# Swaps in a minibinder against an HTH hxlR-type domain

The binder covers a mostly helical surface on an HTH hxlR-type domain-containing protein from Pseudomonadota. This surface combines a stretch near the target's N-terminus, a short piece of strand and a longer helical run where hydrophobic side chains sit among glutamates.

The target sequence, which may be one domain of the protein: MGVIHTLGVYGRLRHADIGRRMHGVTQRMLTRTLKQLERDGLVRRYDLVEMPPRVEYELTEMGTELLIRMIPLWTWVVEKSAEFRLSREEYDSRPVEKNSWQA

The starting binder, 94 residues long: SSGEEEAREVLKQFMLERLGIMLQLVLNVRRRFRERPSPKLLKLLKMALKVLRQMYKNVVEIFGDDGTGSEEEFVAYVKKVMDEVAAEIAEAEN

This is the structural model for those sequences.
């Protein structure tokens, strides 16, 4: 979730760069998550020939499609809870009197 | 009331943040498509643009008169990117 979102927004990144953009995740948790996402075909690992060796990660096409579909769902969920709150506030601001001289 | 206006402002900032996230995803897919065009990336770019357009429309319809100068500039930039990407898709399909 957080890893897929981070790679979708920032593109291809090193492990450390992913970690800096994700609050509250340990390096060990991030490594485990990246391996699981790679195993599931959602993330691709690139081993670059450098000194010292450099490893980067990027969303696959499947991972990119997943994120495209998830963003509007997350947005919709929050919109619905905000609409619920606004609806409650509008209702609660109405006159409490229900007798006949208003109807 | 000030409570209702505060809640509405929080929702607006959240929706603008989500719009910005979707914009960055579109720009990233656009960049990958420009570097190595493929039918699959073109399909993803079209899907991403469709989602960006709907989120843009929701922001404009709900908060169209309610923005600051910088918020209006951001929304205008999103519109510009949407139009540019649509043109690129049309070119790629010809």
């Amino acid at each position: 979730m957080g890893v897929i979102h981070t790679l979708g927004v920032y593109g291809r990144l090193r492990h450390a760069d992913i970690g800096r953009r994700m609050h509250g995740v340990t390096q060990r948790m991030l490594t485990r998550t990246l391996k699981q996402l790679e195993r599931d075909g959602l993330v691709r690992r690139y081993d670059l020939v450098e000194m010292p060796p450099r490893v980067e990660y990027e969303l696959t096409e499947m991972g990119t499609e997943l994120l495209i579909r998830m963003i509007p769902l997350w947005t919709w969920v929050v919109e619905k809870s905000a609409e619920f709150r606004l609806s409650r506030e509008e209702y609660d601001s109405r006159p409490v009197e229900k007798n006949s001289w208003q109807a | 009331s000030s409570g209702e206006e505060e809640a509405r402002e929080v929702l607006k900032q959240f929706m603008l943040e989500r719009l910005g996230i979707m914009l960055q995803l579109v720009l990233n897919v656009r960049r990958r498509f420009r570097e190595r065009p493929s039918p699959k990336l073109l399909k993803l770019l079209k899907m991403a643009l469709k989602v960006l357009r709907q989120m843009y429309k929701n922001v404009v319809e709900i908060f169209g008169d309610d923005g600051t100068g910088s918020e209006e500039e951001f929304v205008a930039y999103v519109k510009k990117v949407m139009d540019e990407v649509a043109a690129e898709i049309a070119e790629a399909e010809n």

The binder's first helix reaches from target residues T75 and V78, past H5, G8 and V9, to E58. Its second helix lies along the target from E61 to P72. All structures and effects on binding described here come from computation, and none from experiment. Each round makes one or more swaps in the template, the best binder up to that point.

1. With L25V in the first helix and K40R in the second, computed binding goes up. Leucine rests against target G8, L67 and I68, while the shorter valine keeps only L67. Arginine lies against target E61, as lysine does, and adds a salt bridge to it. That charge pairing may help, but the round cannot separate the swaps. Both enter the template.

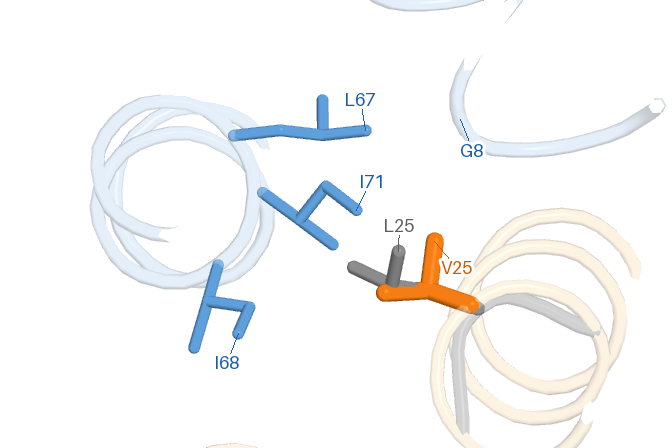
L25V, with the old side chain in gray, the new one in orange, and target G8, L67, I68 and I71 in blue. Here and below, any dashes link polar atoms that lie close in one sampled model; some don't hold up in repeat predictions, and the text doesn't count them.

2. E4S and V25A together come out far behind in the prediction. Binder E4 has no lasting contact with the target, whereas V25 meets target L67. The variant cannot be placed reliably, so its contacts are unknown. Alanine may be too small to fill the space at position 25, though E4S could contribute. The template stays.

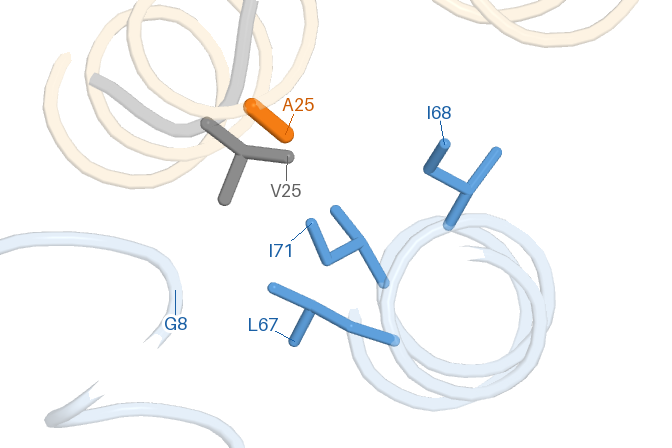
V25A beside target G8, L67, I68 and I71.

3. Q24R leaves computed binding about level. Glutamine in this first-helix position leans on target V9. Arginine does the same and adds a hydrogen bond to the V9 backbone, while binder L41 picks up target E61. The added contacts bring no clear advantage, and the swap is not kept in this round.

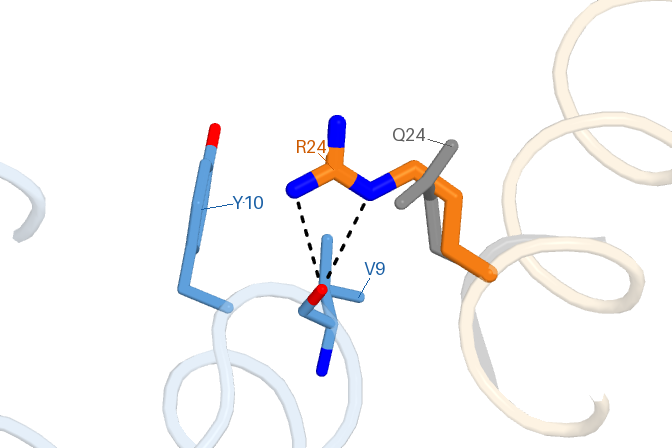
Q24R with target V9 and Y10.

4. R8K with R32H makes little difference to the prediction. Position 8 stays off the target. Binder R32 forms a salt bridge with target E58 and hydrogen bonds to T64 and the L59 backbone, but it also sits near the positive target R44. Histidine simply hydrogen-bonds to E58. Relief from repulsion may offset the lost bonds. Neither swap is kept.

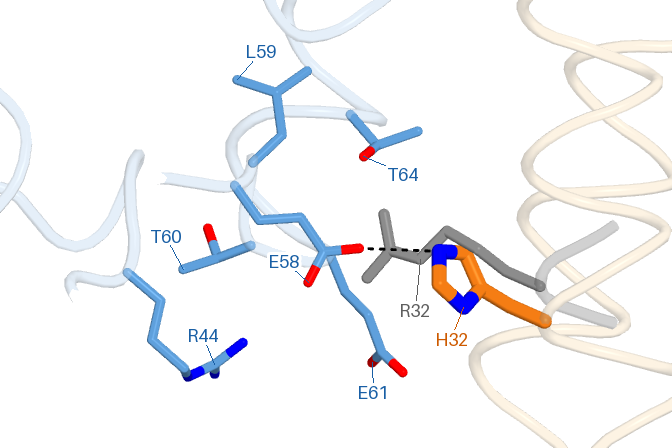
R32H among target R44, E58, L59, T60, E61 and T64.

5. Computed binding goes down sharply with V25L and L44V. In the template, V25 touches target L67, and L44 in the second helix lies across target E61, T64 and E65. The variant has no dependable modelled arrangement. Since the starting binder accommodates leucine at 25, suspicion falls mainly on L44V, whose shorter, branched side chain may not span that patch. Both swaps are dropped.

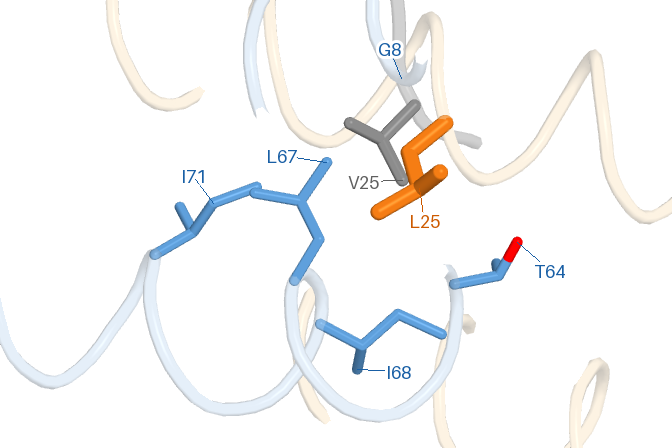
V25L next to target G8, T64, L67, I68 and I71.

6. M22Y comes out behind in the prediction. Methionine reaches from the first helix to target I68 and I71, but tyrosine holds only I71. Contacts shift elsewhere too: binder R32 loses its salt bridge to target E58, R40 gains one to E65, and L44 and M47 meet I68. The rigid ring probably fits these isoleucines less well than a flexible chain does. The template keeps methionine.

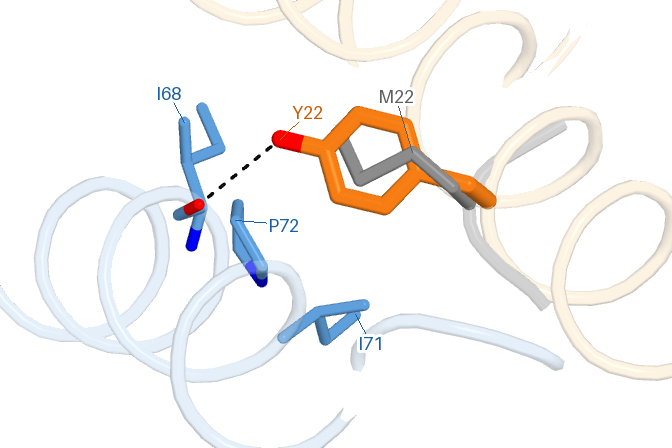
M22Y facing target I68, I71 and P72.

7. After R31K, computed binding is essentially unchanged. Neither side chain at this first-helix position holds on to the target, and the positive charge is preserved, so little change is reasonable. The swap is left out.

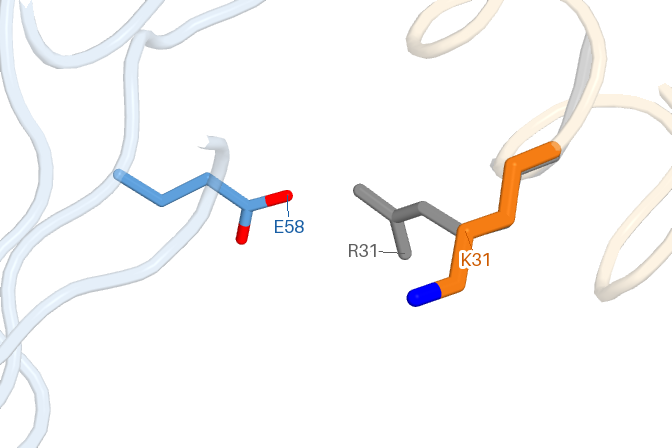
R31K shown with target E58.

8. L44Y alone sends computed binding far down. Leucine fits against target E61, T64 and E65, while the tyrosine variant yields no trustworthy complex. The likely explanation is that a large ring with a polar tip cannot fit where the binder and target helices meet. Leucine stays.

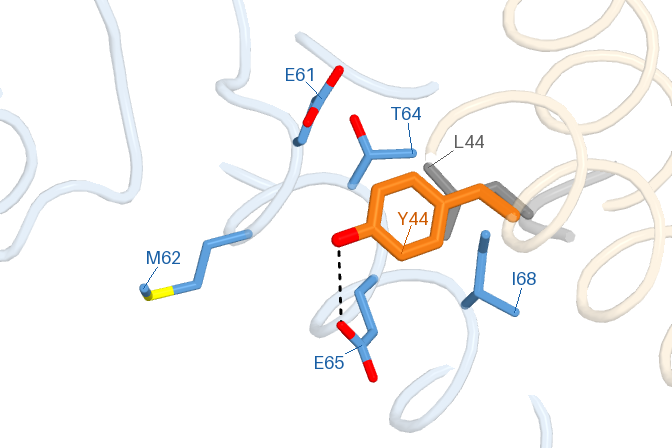
L44Y against target E61, M62, T64, E65 and I68.

9. Pairing R40V with L44Y puts the design far behind in the prediction. Valine cannot form the salt bridge that R40 makes with target E61, and the neighbouring leucine is replaced as well. The new contacts cannot be assigned with confidence. L44Y suffices for a large drop, so the effect of R40V is unknown. Both are discarded.

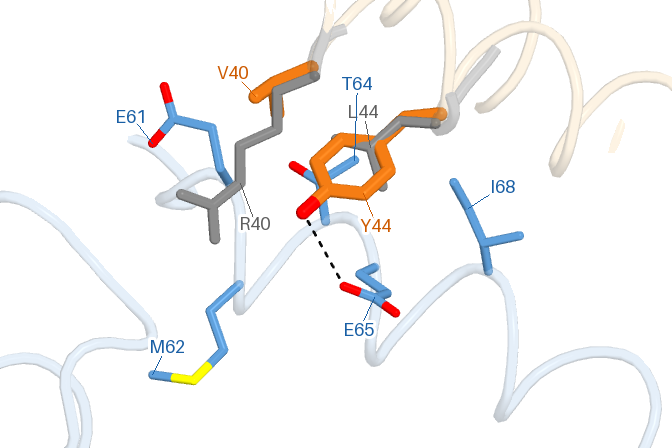
L44Y and R40V with target E61, M62, T64, E65 and I68.

10. With A7G and L44Y, computed binding again goes down steeply. Binder A7 has no regular target partner in the template, and the variant once more lacks a reliable placement. Glycine can weaken a helix, but losing leucine's fit against target E61, T64 and E65 is probably explanation enough. The template is unchanged.

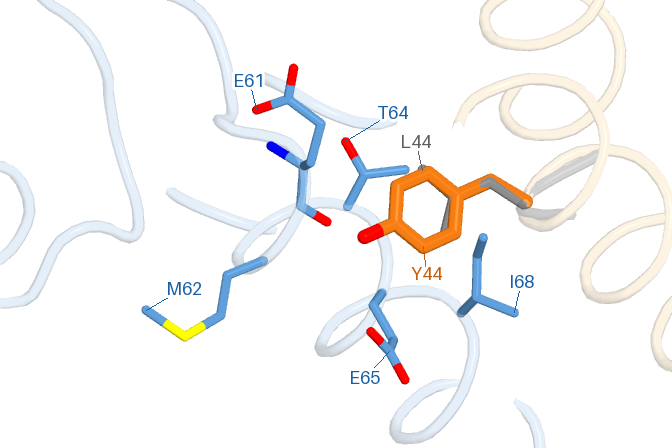
L44Y near target E61, M62, T64, E65 and I68.

11. E5D comes out about even in the prediction. The swap shortens an acidic side chain near the start of the first helix, where neither version engages the target. It is not carried forward.

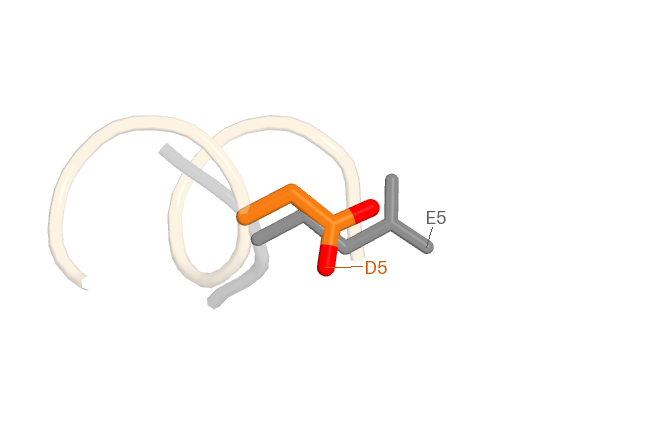
E5D, with no target residue near enough to draw.

12. V10A combined with Q24R comes out ahead in the prediction. Position 10 stays off the target, and arginine at 24 rests on target V9 as glutamine does. Elsewhere, binder R18 gains a hydrogen bond to target T75, A7 meets target L86, and E4 approaches the like-charged target E90. Q24R alone is neutral in round 3, which points to V10A or the combination, perhaps through a small shift in how the first helix sits. Both swaps join the template.

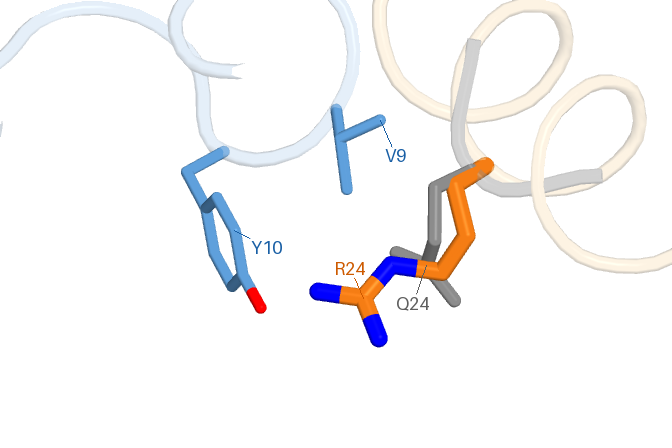
Q24R alongside target V9 and Y10.

13. With M15R, computed binding goes up by a large margin. Methionine in this first-helix position only grazes target E79, whereas arginine forms a salt bridge with it. Binder F14 also settles against E79, while E4 moves away from target E90 and A7 leaves target L86. Giving the glutamate a long, positive partner plausibly drives the gain. R15 becomes part of the template.

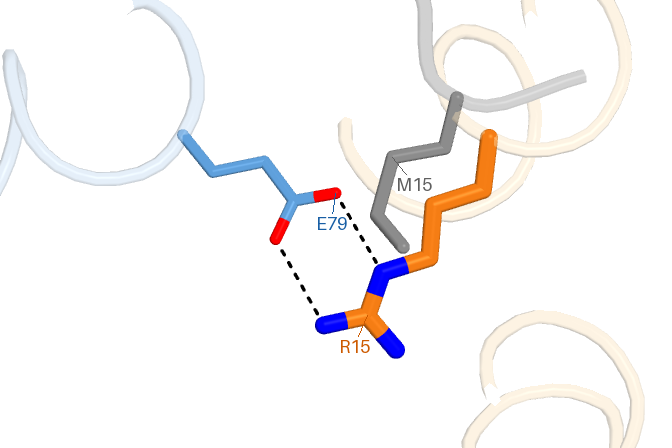
M15R opposite target E79.

14. V25N falls far behind in the prediction. In the current template, valine lightly brushes target G8, L67, I68 and I71. Asparagine sits against G8 and I71, and binder L44 loses its contact with target I68. An amide in this hydrophobic patch probably gives up water without finding hydrogen-bond partners. Valine is retained.

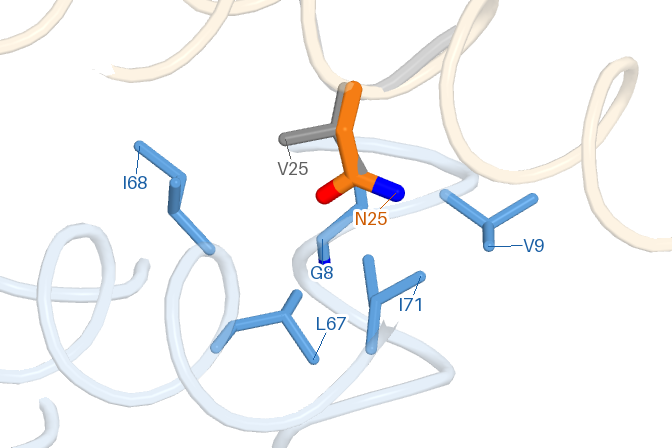
V25N amid target G8, V9, L67, I68 and I71.

15. G69P and E73A leave computed binding where it was. Both positions belong to the binder's third helix and have no persistent target contact before or after, which fits the flat result. Neither swap is adopted.

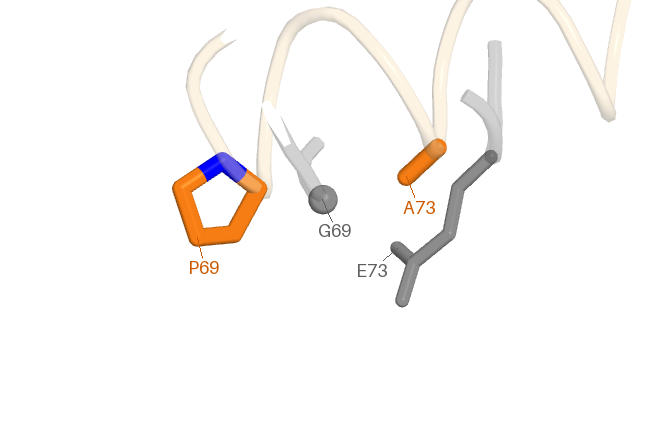
G69P and E73A, with no target residue within drawing range.

16. Computed binding goes down with L11E and N28L, both in the first helix. L11 lies against target E79, and glutamate loses that contact, possibly through charge repulsion. N28 hydrogen-bonds to the backbone of target G8, whereas leucine touches G8 and G11 but cannot supply that bond. Either loss could account for the result, and both swaps are dropped.

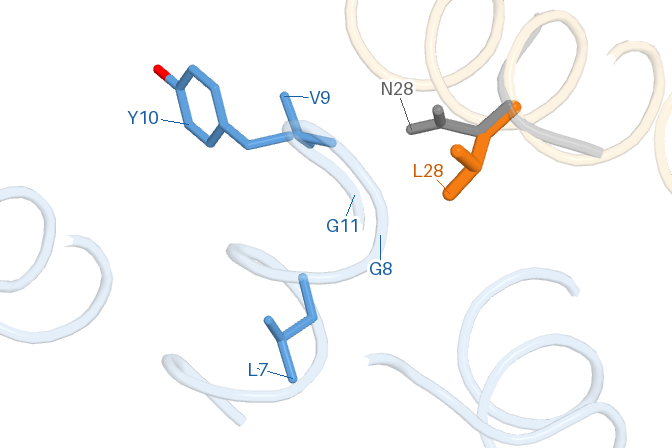
N28L by target L7, G8, V9, Y10 and G11.

17. R40Y with L52I draws roughly level in the prediction. Tyrosine still lies on target E61 but trades the salt bridge for a hydrogen bond to target E65. Binder K43 gains a salt bridge to E65 and M47 reaches target I68, while position 52 remains out of contact. The new interactions may make up for the lost one. The template stays as it is.

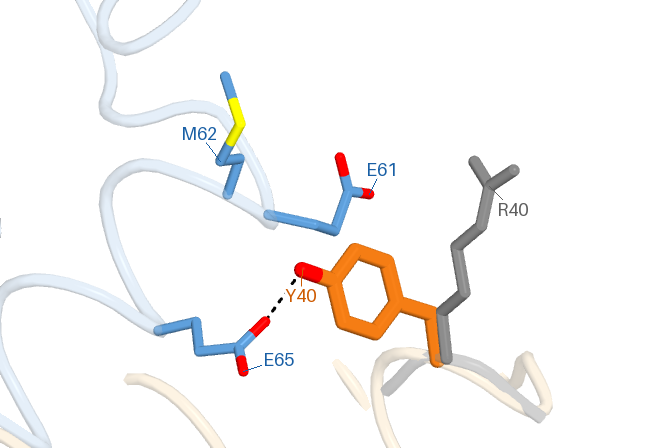
R40Y beside target E61, M62 and E65.

18. With R18Y and R40K, computed binding holds about steady. Tyrosine gives up arginine's hydrogen bond to target T75 but lies against both W74 and T75. Lysine stays on target E61 without the salt bridge. The swaps may each matter little, or their effects may cancel. Neither is kept.

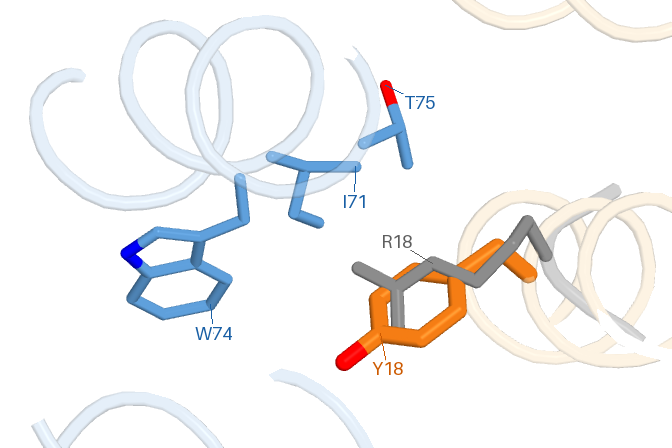
R18Y with target I71, W74 and T75.

The best design overall is the template from round 13. It carries V10A, M15R, Q24R, L25V and K40R, has a confidently modelled interface, and comes out far ahead of the starting binder in the prediction.

Its sequence: SSGEEEAREALKQFRLERLGIMLRVVLNVRRRFRERPSPRLLKLLKMALKVLRQMYKNVVEIFGDDGTGSEEEFVAYVKKVMDEVAAEIAEAEN

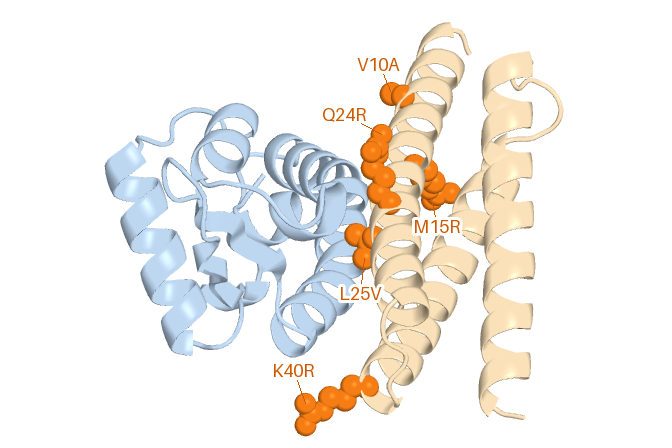
The whole final complex, with the target in pale blue, the binder in pale orange and the side chains that differ from the start as orange spheres.

Against this target, the predictions favor closely sized hydrophobic side chains at the centre of the interface. These are leucine at binder position 44 against target E61, T64, E65 and I68, methionine at 22 against I68 and I71, and valine at 25 beside G8 and L67. Binder F14, I21, L41, M47, A48, V51 and M55 extend the modelled packing, though no round varies them.

Around that centre, the predictions favor partners for the target's acidic side chains and exposed backbone. The clearest case is arginine at 15, facing target E79. Leucine at 11 and a hydrogen-bonding asparagine at 28 are worth keeping, as are alanine at 10 and arginine at 24, although the support comes from paired swaps. Arginines at 18, 32 and 40 make polar contacts, but the predictions also tolerate tyrosine at 18, histidine at 32, and tyrosine or lysine at 40 in the combinations tried.

The predictions disfavor tyrosine at 22 or 44 and asparagine at 25. On less direct evidence, they also argue against shrinking position 25 to alanine or 44 to valine, placing an acid opposite target E79, and giving up the hydrogen bond to the target's G8 backbone.